# Fitting a nanobody to a tetratricopeptide-like helical protein

A surface that mixes charged side chains, hydrophobic patches and exposed backbone poses a chemical problem: a binder must cover the oily parts while offering partners to the polar groups it shields from water. Here that surface spans helices and loops of a tetratricopeptide-like helical protein from Clavicipitaceae, possibly a single domain of it. All structures and binding outcomes below are predictions, with no experimental measurements behind them.

Target sequence: MHVLACILRHIWSTTSRAFVMALWASASSAGHRAATLSLVRLLIQDKRYGTSPELRPVEERFKQLLQRGATEDRDALTLQGELLFQQGRLGLAATTLQRALHLHQDSDPVGTGTSDGADAGRSLDFEWRPYCVLCLARVRAAMGRRENAKELLESLAAGPEGFVAADVELVRLGLLTPEEARQSMYNAACHGRRDMFERLAESEGEGPEKNLWVLEWSRLAGAA

Starting nanobody: QVQLQESGGGLVQAGGSLRLSCAASGSISSSKIMGWYRQAPGKQREFVAISGNIITDYAGSVKGRFTISRDNAKNTVYLQMNSLEPEDTAVYYCNVRQGRINYWGQGTQVTVSA

Modelled complex:
């Protein structure tokens, strides 16, 4: 799996990206909300939002999703928060992401009466809620709020889906003890995060233990 | 290092309410995550709700009916269960997660009769 994944990623990096972008652009022009959001997310991740005139219609449709009507678009707010973060506007990014999550403040007390579950009747589904929490944690870490960022990511990792990306982010932000980090890297590697396997292999040093990690990765690749 | 004591389970008719409590004692972190899981006979344990310092989350099947809350001074988590259905019948387990370690209570039975 490791060697095959590297080859496939290299072969596909240019062609599959262009093909996917063309599909999403076509679906976006046909009015599909999900395609608009998916393409905008890709543009934000590639740091290309606002740089291509041919993609301006998609970006304008995204802006329309951000405007409040009868239904608040929480996935669109998540992308806006990420975009604001890239622009260095940390306070506004945090506020936007907190709004998507229906949070009152940075350290809202745990209590009755405030819950995402209670708002189901009037809002669009929040498909990217786990990603929104992840983005907020990144913003909090950048603001120097490291304990706040850790609390967000630990809650995400403990949540209903066992969110592997939270474990990866905890490791990348340096928010775990060495033993906790090793366990989180192993968990993420077992779920296909090759970058975490590579970090574990580096931490074992040279010798037989490193070879065992290569064998373990090959076994997991076969199971996938 | 952490001991958990659940209480508040019992028998209730459909449409009724119960409130579960779980007190944590021992070496308790201020950054703990407290939650509830349940296990019906012949099924795997499933997530119900968690309360972290910032994020509260629920299983889709209980949203709008169940409310998790906690009292940090007492290291106690509560689960208010309203509009109970027979499908909610299970052993309910308290969970505390800290330092990436999960601690579990012994469970309390909740039975919802039609």
């Amino acid at each position: 799996m490791h060697v095959l994944a590297c080859i496939l990623r290299h072969i596909w990096s240019t062609t599959s990206r262009a093909f996917v972008m063309a599909l999403w652009a076509s679906a976006s022009s046909a009015g599909h909300r999900a395609a608009t959001l998916s393409l905008v997310r890709l543009l934000i991740q590639d740091k290309r939002y606002g740089t291509s005139p041919e993609l301006r219609p998609v970006e304008e449709r995204f802006k329309q999703l951000l405007q409040r009507g009868a239904t608040e678009d929480r996935d669109a707010l998540t992308l806006q928060g990420e975009l604001l973060f890239q622009q260095g506007r940390l306070g506004l990014a945090a506020t936007t992401l907190q709004r998507a999550l229906h949070l009152h403040q940075d350290s809202d007390p745990v209590g009755t009466g405030t819950s995402d579950g209670a708002d189901a009747g009037r809002s669009l589904d929040f498909e990217w809620r786990p990603y929104c929490v992840l983005c907020l944690a990144r913003v909090r870490a950048a603001m120097g709020r490291r304990e706040n960022a850790k609390e967000l990511l630990e809650s995400l990792a403990a949540g209903p889906e066992g969110f592997v990306a939270a474990d990866v982010e905890l490791v990348r932000l340096g928010l775990l003890t060495p033993e906790e980090a090793r366990q989180s890297m192993y968990n993420a590697a077992c779920h296909g995060r090759r970058d975490m396997f590579e970090r574990l292999a580096e931490s074992e040093g040279e010798g037989p233990e490193k070879n065992l990690w290569v064998l373990e990765w090959s076994r997991l690749a076969g199971a996938a | 290092q952490v001991q958990l004591q659940e209480s508040g389970g019992g028998l209730v008719q459909a449409g009724g309410s119960l409130r579960l409590s779980c007190a944590a004692s021992g070496s308790i972190s201020s950054s703990k995550i407290m939650g509830w899981y349940r296990q019906a006979p012949g099924k795997q344990r499933e997530f119900v709700a968690i309360s972290g310092n910032i994020i509260t989350d629920y299983a889709g099947s209980v949203k709008g009916r169940f409310t998790i809350s906690r009292d940090n001074a007492k290291n106690t988590v509560y689960l208010q269960m309203n509009s109970l259905e027979p499908e909610d019948t299970a052993v309910y387990y308290c969970n505390v997660r800290q330092g990436r370690i999960n601690y579990w209570g012994q469970g309390t039975q909740v039975t919802v009769s039609a």

Numbering runs sequentially along each chain and follows no antibody scheme. Each candidate carries one nanobody mutation and is compared with the parent, the best design so far.

## CDR2 and CDR3 beside the target's glutamates

What does N53S do in CDR2? It brings a large predicted loss. The parent's Asn53 rests against target Glu151 and hydrogen-bonds to it, whereas the serine candidate has no reliable pose. Serine may be too short to do the same job.

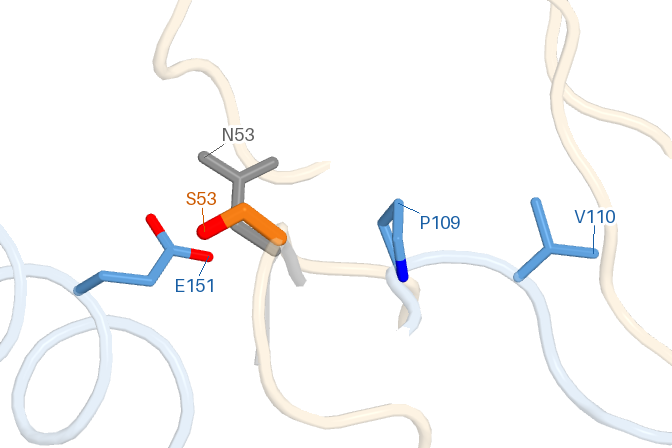
N53S, with the old side chain in gray, the new one in orange, and target Pro109, Val110 and Glu151 in blue. These views use one predicted model apiece and draw its polar contacts as dashes; the discussion ignores those that don't recur across predictions.

How does G99D fare in CDR3? It underperforms in silico. Both glycine and aspartate only graze target Glu180, so the contacts do not explain the loss. Repulsion between carboxylates or reduced loop flexibility could contribute.

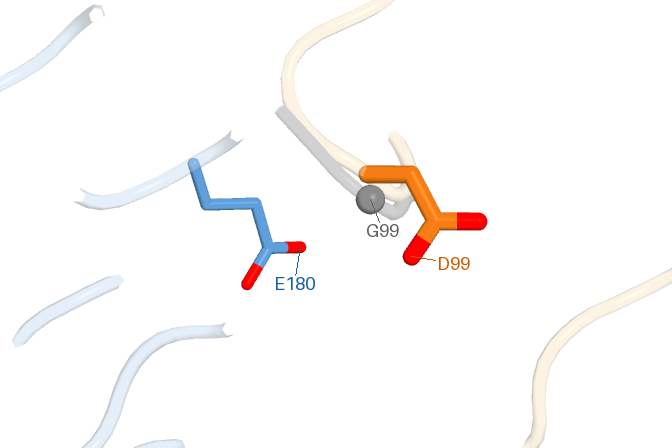
G99D beside target Glu180.

## The middle of CDR2

What follows from the smaller, polar side chain of I55T? The candidate is predicted to bind more weakly. Binder Ile55 lies against target Leu103, Leu152 and Ser155. Threonine gives up Leu103, touches target Thr112 and hydrogen-bonds to target Glu151 and Ser155. The pose shifts, binder Asn53 trades its original hold on Glu151 for a backbone hydrogen bond, and binder Asp57 loses its salt bridge to target Arg129. The new polar contacts apparently do not repay the disruption.

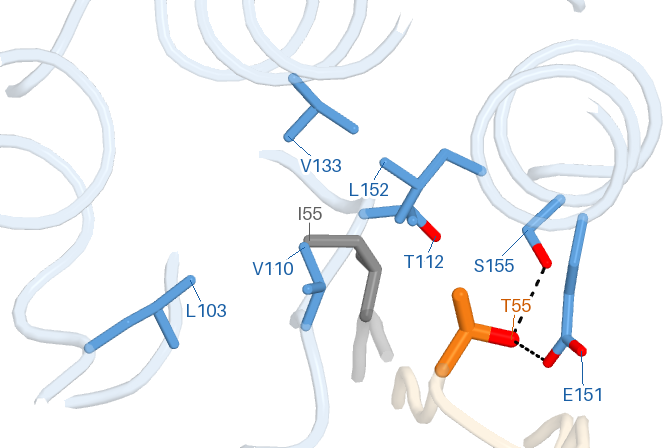
I55T among target Leu103, Thr112, Glu151, Leu152 and Ser155.

What happens when D57N removes a negative charge? The result is a predicted gain, and this candidate becomes the parent. The salt bridge to target Arg129 gives way to a hydrogen bond. As the pose adjusts, binder Ile55 leaves target Leu152, binder Arg97 leaves target Ala158, and binder Arg100 loses its salt bridge to target Asp167. These losses do not explain a gain, but a neutral amide may cost less to withdraw from water while still engaging the arginine.

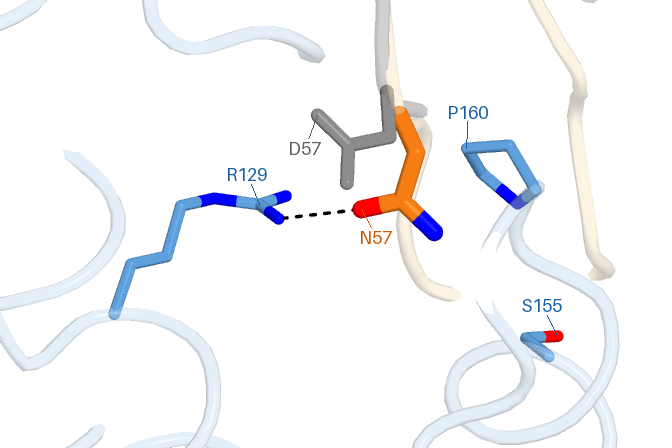
D57N with target Arg129, Ser155 and Pro160.

How does the bulky ring of I55W compare? It is predicted to be strongly deleterious. In the new parent, Ile55 nestles against target Val133 and Ser155, but with tryptophan no dependable pose emerges. The indole is probably too large for that space.

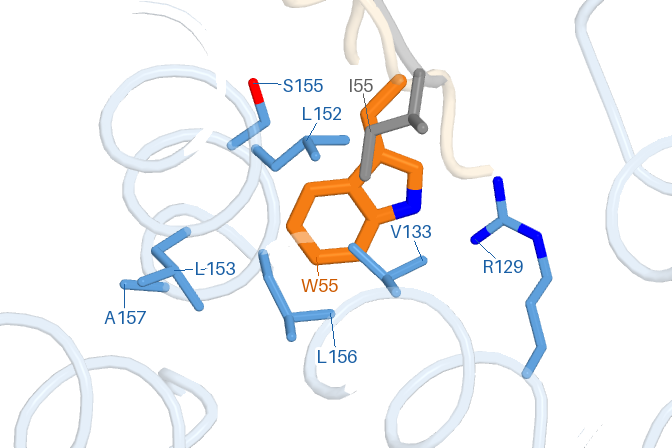
I55W laid onto the parent's pose, near target Val133, Leu152, Ser155 and Leu156.

And tryptophan one position along, in T56W? This candidate is predicted to bind far more weakly. Binder Thr56 makes a backbone hydrogen bond to target Arg129. Tryptophan instead lies along target Pro109, Val110, Gly111 and Asp116, with backbone bonds to Val110 and Thr112 in the same loop. The nanobody moves, separating its Ile33 from target Glu154 and its Asn53 from target Glu151. Loop contacts seem a poor exchange for this grip on the helix.

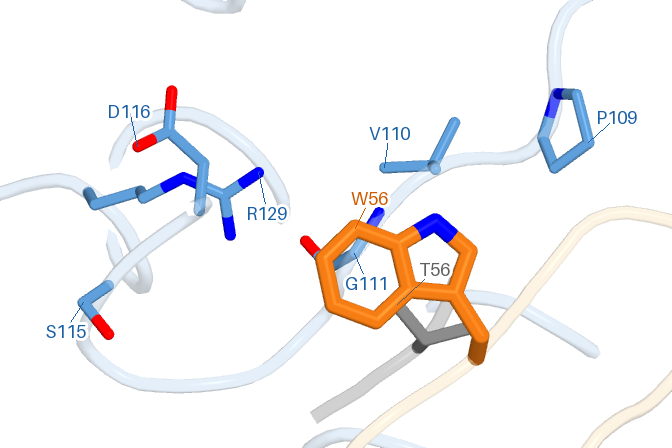
T56W with target Pro109, Val110, Gly111, Asp116 and Arg129.

## Along the target helix bearing Glu151 and Glu154

What does R100H change in CDR3? It produces a large predicted loss. Binder Arg100 forms a salt bridge with target Glu154, leans on target Glu180 and hydrogen-bonds to target Ser184. The histidine candidate cannot be placed with confidence. Shorter and mostly uncharged, histidine is unlikely to span these partners.

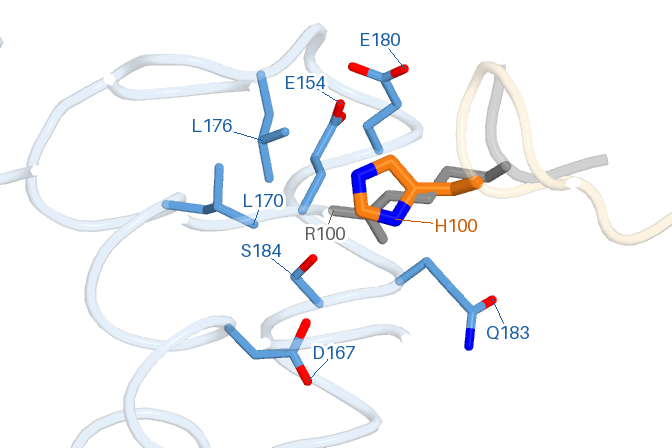
R100H amid target Glu154, Asp167, Glu180 and Ser184.

Does S31A in CDR1 alter the picture? It is predicted to be neutral and is not carried forward. Serine and alanine alike scarcely reach target Glu151, suggesting that the hydroxyl contributes little. Elsewhere, binder Asn57 and Arg100 gain hydrogen bonds to the backbones of target Ser155 and Glu180, respectively, without evident benefit.

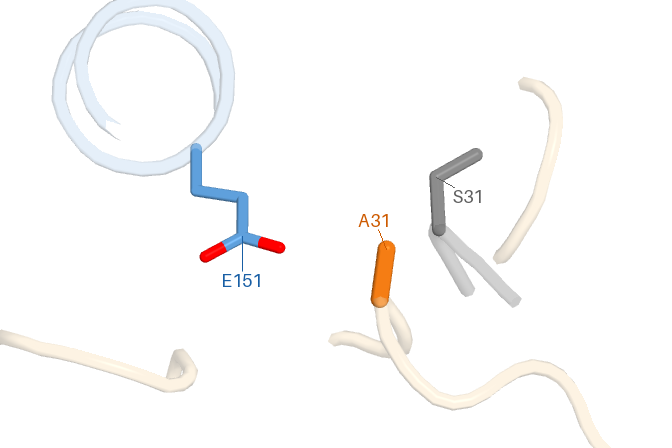
S31A near target Glu151.

What comes of trimming a carbon from CDR2 with I54V? The candidate underperforms badly in silico. Binder Ile54 fits against target Asn148 and Leu152, while valine leaves the binding pose uncertain. This patch may need the full reach of isoleucine.

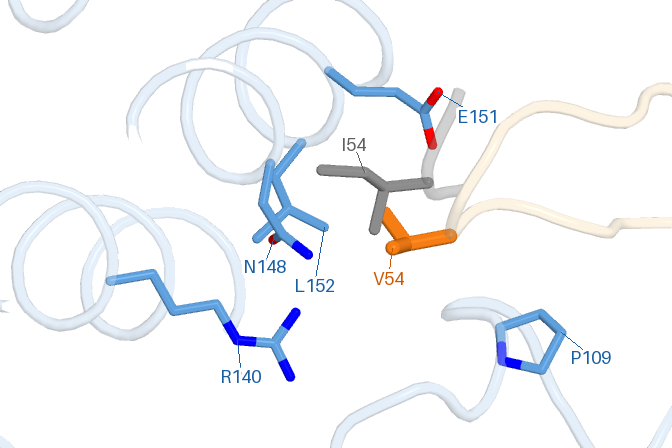
I54V with target Asn148, Glu151 and Leu152.

How does CDR3 respond to the hydrophobic side chain of R100I? Predicted binding is much weaker. No trustworthy pose is found, and isoleucine cannot reproduce arginine's bonds to target Glu154 and Ser184. Together with the histidine result, this suggests a need for length and positive charge, though it does not separate the two.

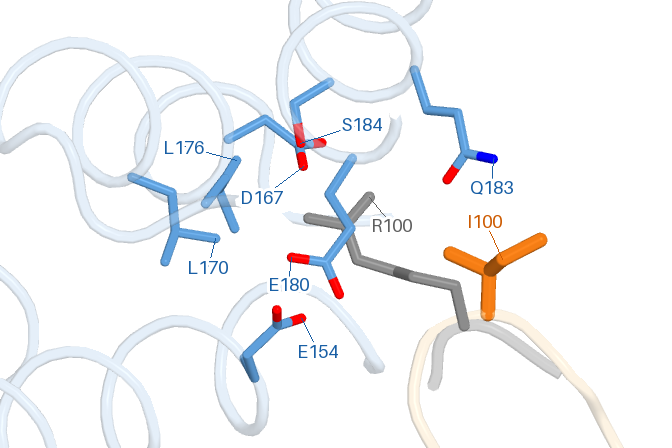
R100I laid onto the parent's pose, with target Glu154, Glu180 and Ser184.

What if N53R adds a positive charge to CDR2? The mutation is predicted to be deleterious. Arginine stays against target Glu151 and replaces the hydrogen bond with a salt bridge, but the pose shifts. Since the shorter serine also loses, asparagine's size and geometry may matter more than charge pairing.

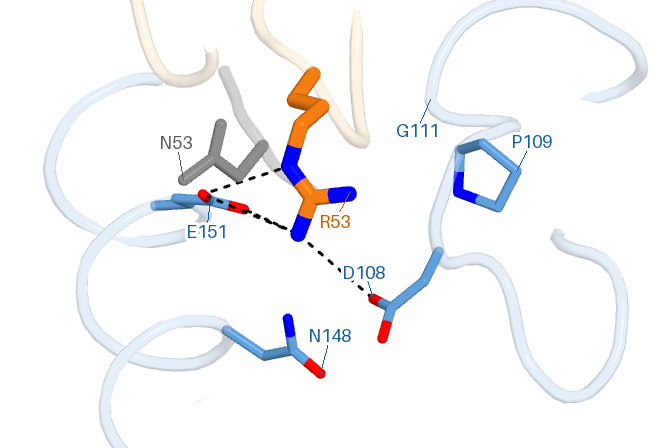
N53R near target Pro109, Asn148 and Glu151.

What is the effect of I54A, which leaves a methyl side chain? A large predicted loss follows. The parent's Ile54 covers target Asn148 and Leu152, and the alanine candidate finds no convincing pose. As with valine, lost hydrophobic contact is a plausible cause.

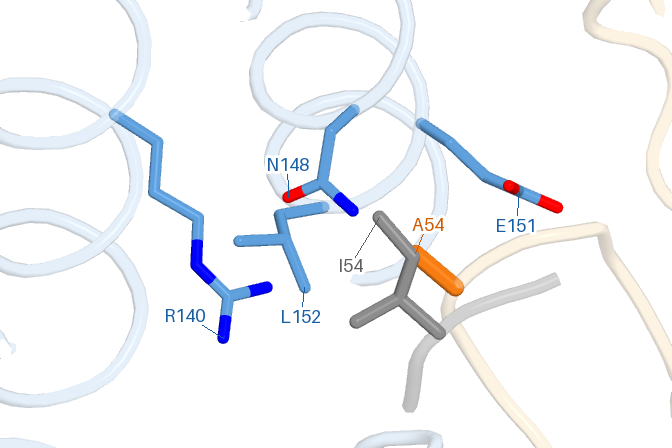
I54A with target Arg140, Asn148, Glu151 and Leu152.

## Across the span of CDR2

How does exchanging aromatic rings in Y58H turn out? It is predicted to be strongly deleterious. Neither the parent's tyrosine nor the histidine keeps a steady contact with the target, so direct contacts offer no explanation. The pose shifts and binder Asn53 meets target Pro109, hinting that tyrosine may help position CDR2.

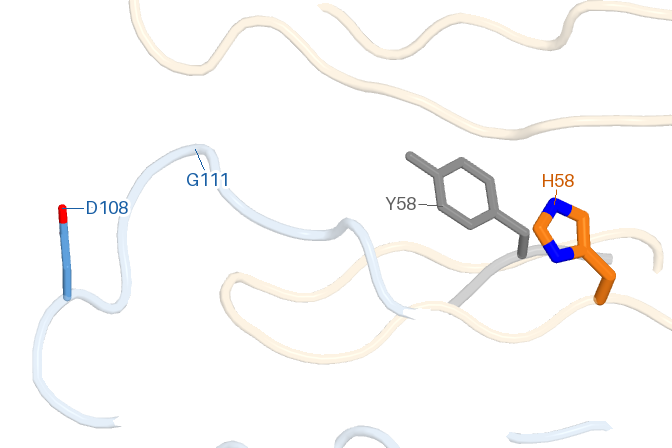
Y58H with target Asp108 and Gly111.

What happens when I50N swaps a hydrocarbon for an amide? The candidate outperforms the parent in silico and replaces it. Binder Ile50 rests on target Ala158, whereas asparagine hydrogen-bonds to that residue's backbone, plausibly satisfying a polar group at the helix end. Binder Asn57 and Arg100 also gain bonds to the backbones of target Ser155 and Glu180. Those appear with the neutral S31A too, so the change at Ala158 is the likelier source of the gain.

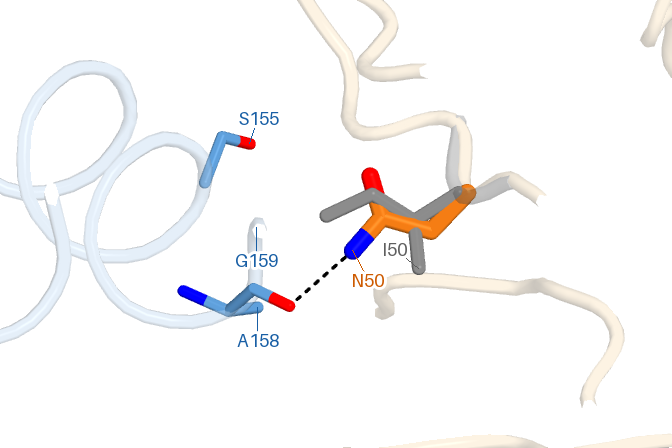
I50N, with the old binder laid onto the new pose beside target Ser155, Ala158 and Gly159.

How does the long, charged side chain of I55K fare? This candidate is predicted to bind far more weakly. Binder Ile55 sits against target Val133 and Ser155, and lysine yields no reliable pose. Burying a charge there is probably costly. With threonine and tryptophan also losing, a medium-sized hydrophobic residue appears to fit best.

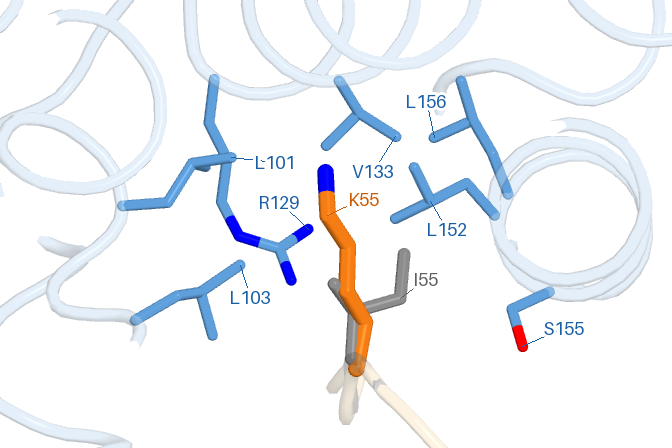
I55K laid onto the parent's pose, among target Leu103, Arg129, Val133, Leu152 and Ser155.

## The whole interface

The best design overall carries D57N and I50N. It shows a large predicted gain over the start, and its interface is modelled with moderate confidence.

Final nanobody: QVQLQESGGGLVQAGGSLRLSCAASGSISSSKIMGWYRQAPGKQREFVANSGNIITNYAGSVKGRFTISRDNAKNTVYLQMNSLEPEDTAVYYCNVRQGRINYWGQGTQVTVSA

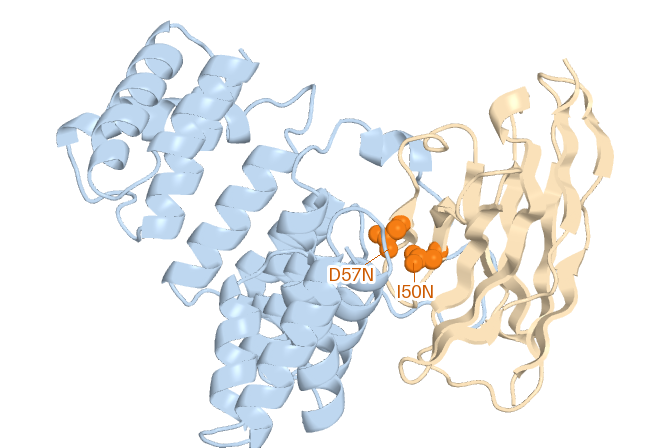
The final complex, with the target in pale blue, the binder in pale orange and the I50N and D57N side chains as orange spheres.

The predictions favor an interface carried by CDR2, with neutral amides around a hydrophobic center. Asparagine suits binder position 50 for the backbone of target Ala158, position 53 for target Glu151, and position 57 for target Arg129 and the Ser155 backbone. Isoleucine suits position 54 against target Leu152 and position 55 against target Val133 and Ser155. In CDR3, the long, positive Arg100 links target Glu154, Glu180 and Ser184. Binder Thr56 and Tyr58 are also worth keeping, although each is compared with only one alternative. Binder Ile33 and Phe47 add packing, but their preferences are untested.

The predictions argue against shrinking binder position 54, putting a polar, charged or oversized residue at 55, adding a bulky ring at 56, introducing aspartate at 99, or replacing Asn53 or Arg100. They also caution against judging a mutation by a new salt bridge or hydrogen bond alone, since either can accompany a predicted loss when the rest of the interface moves.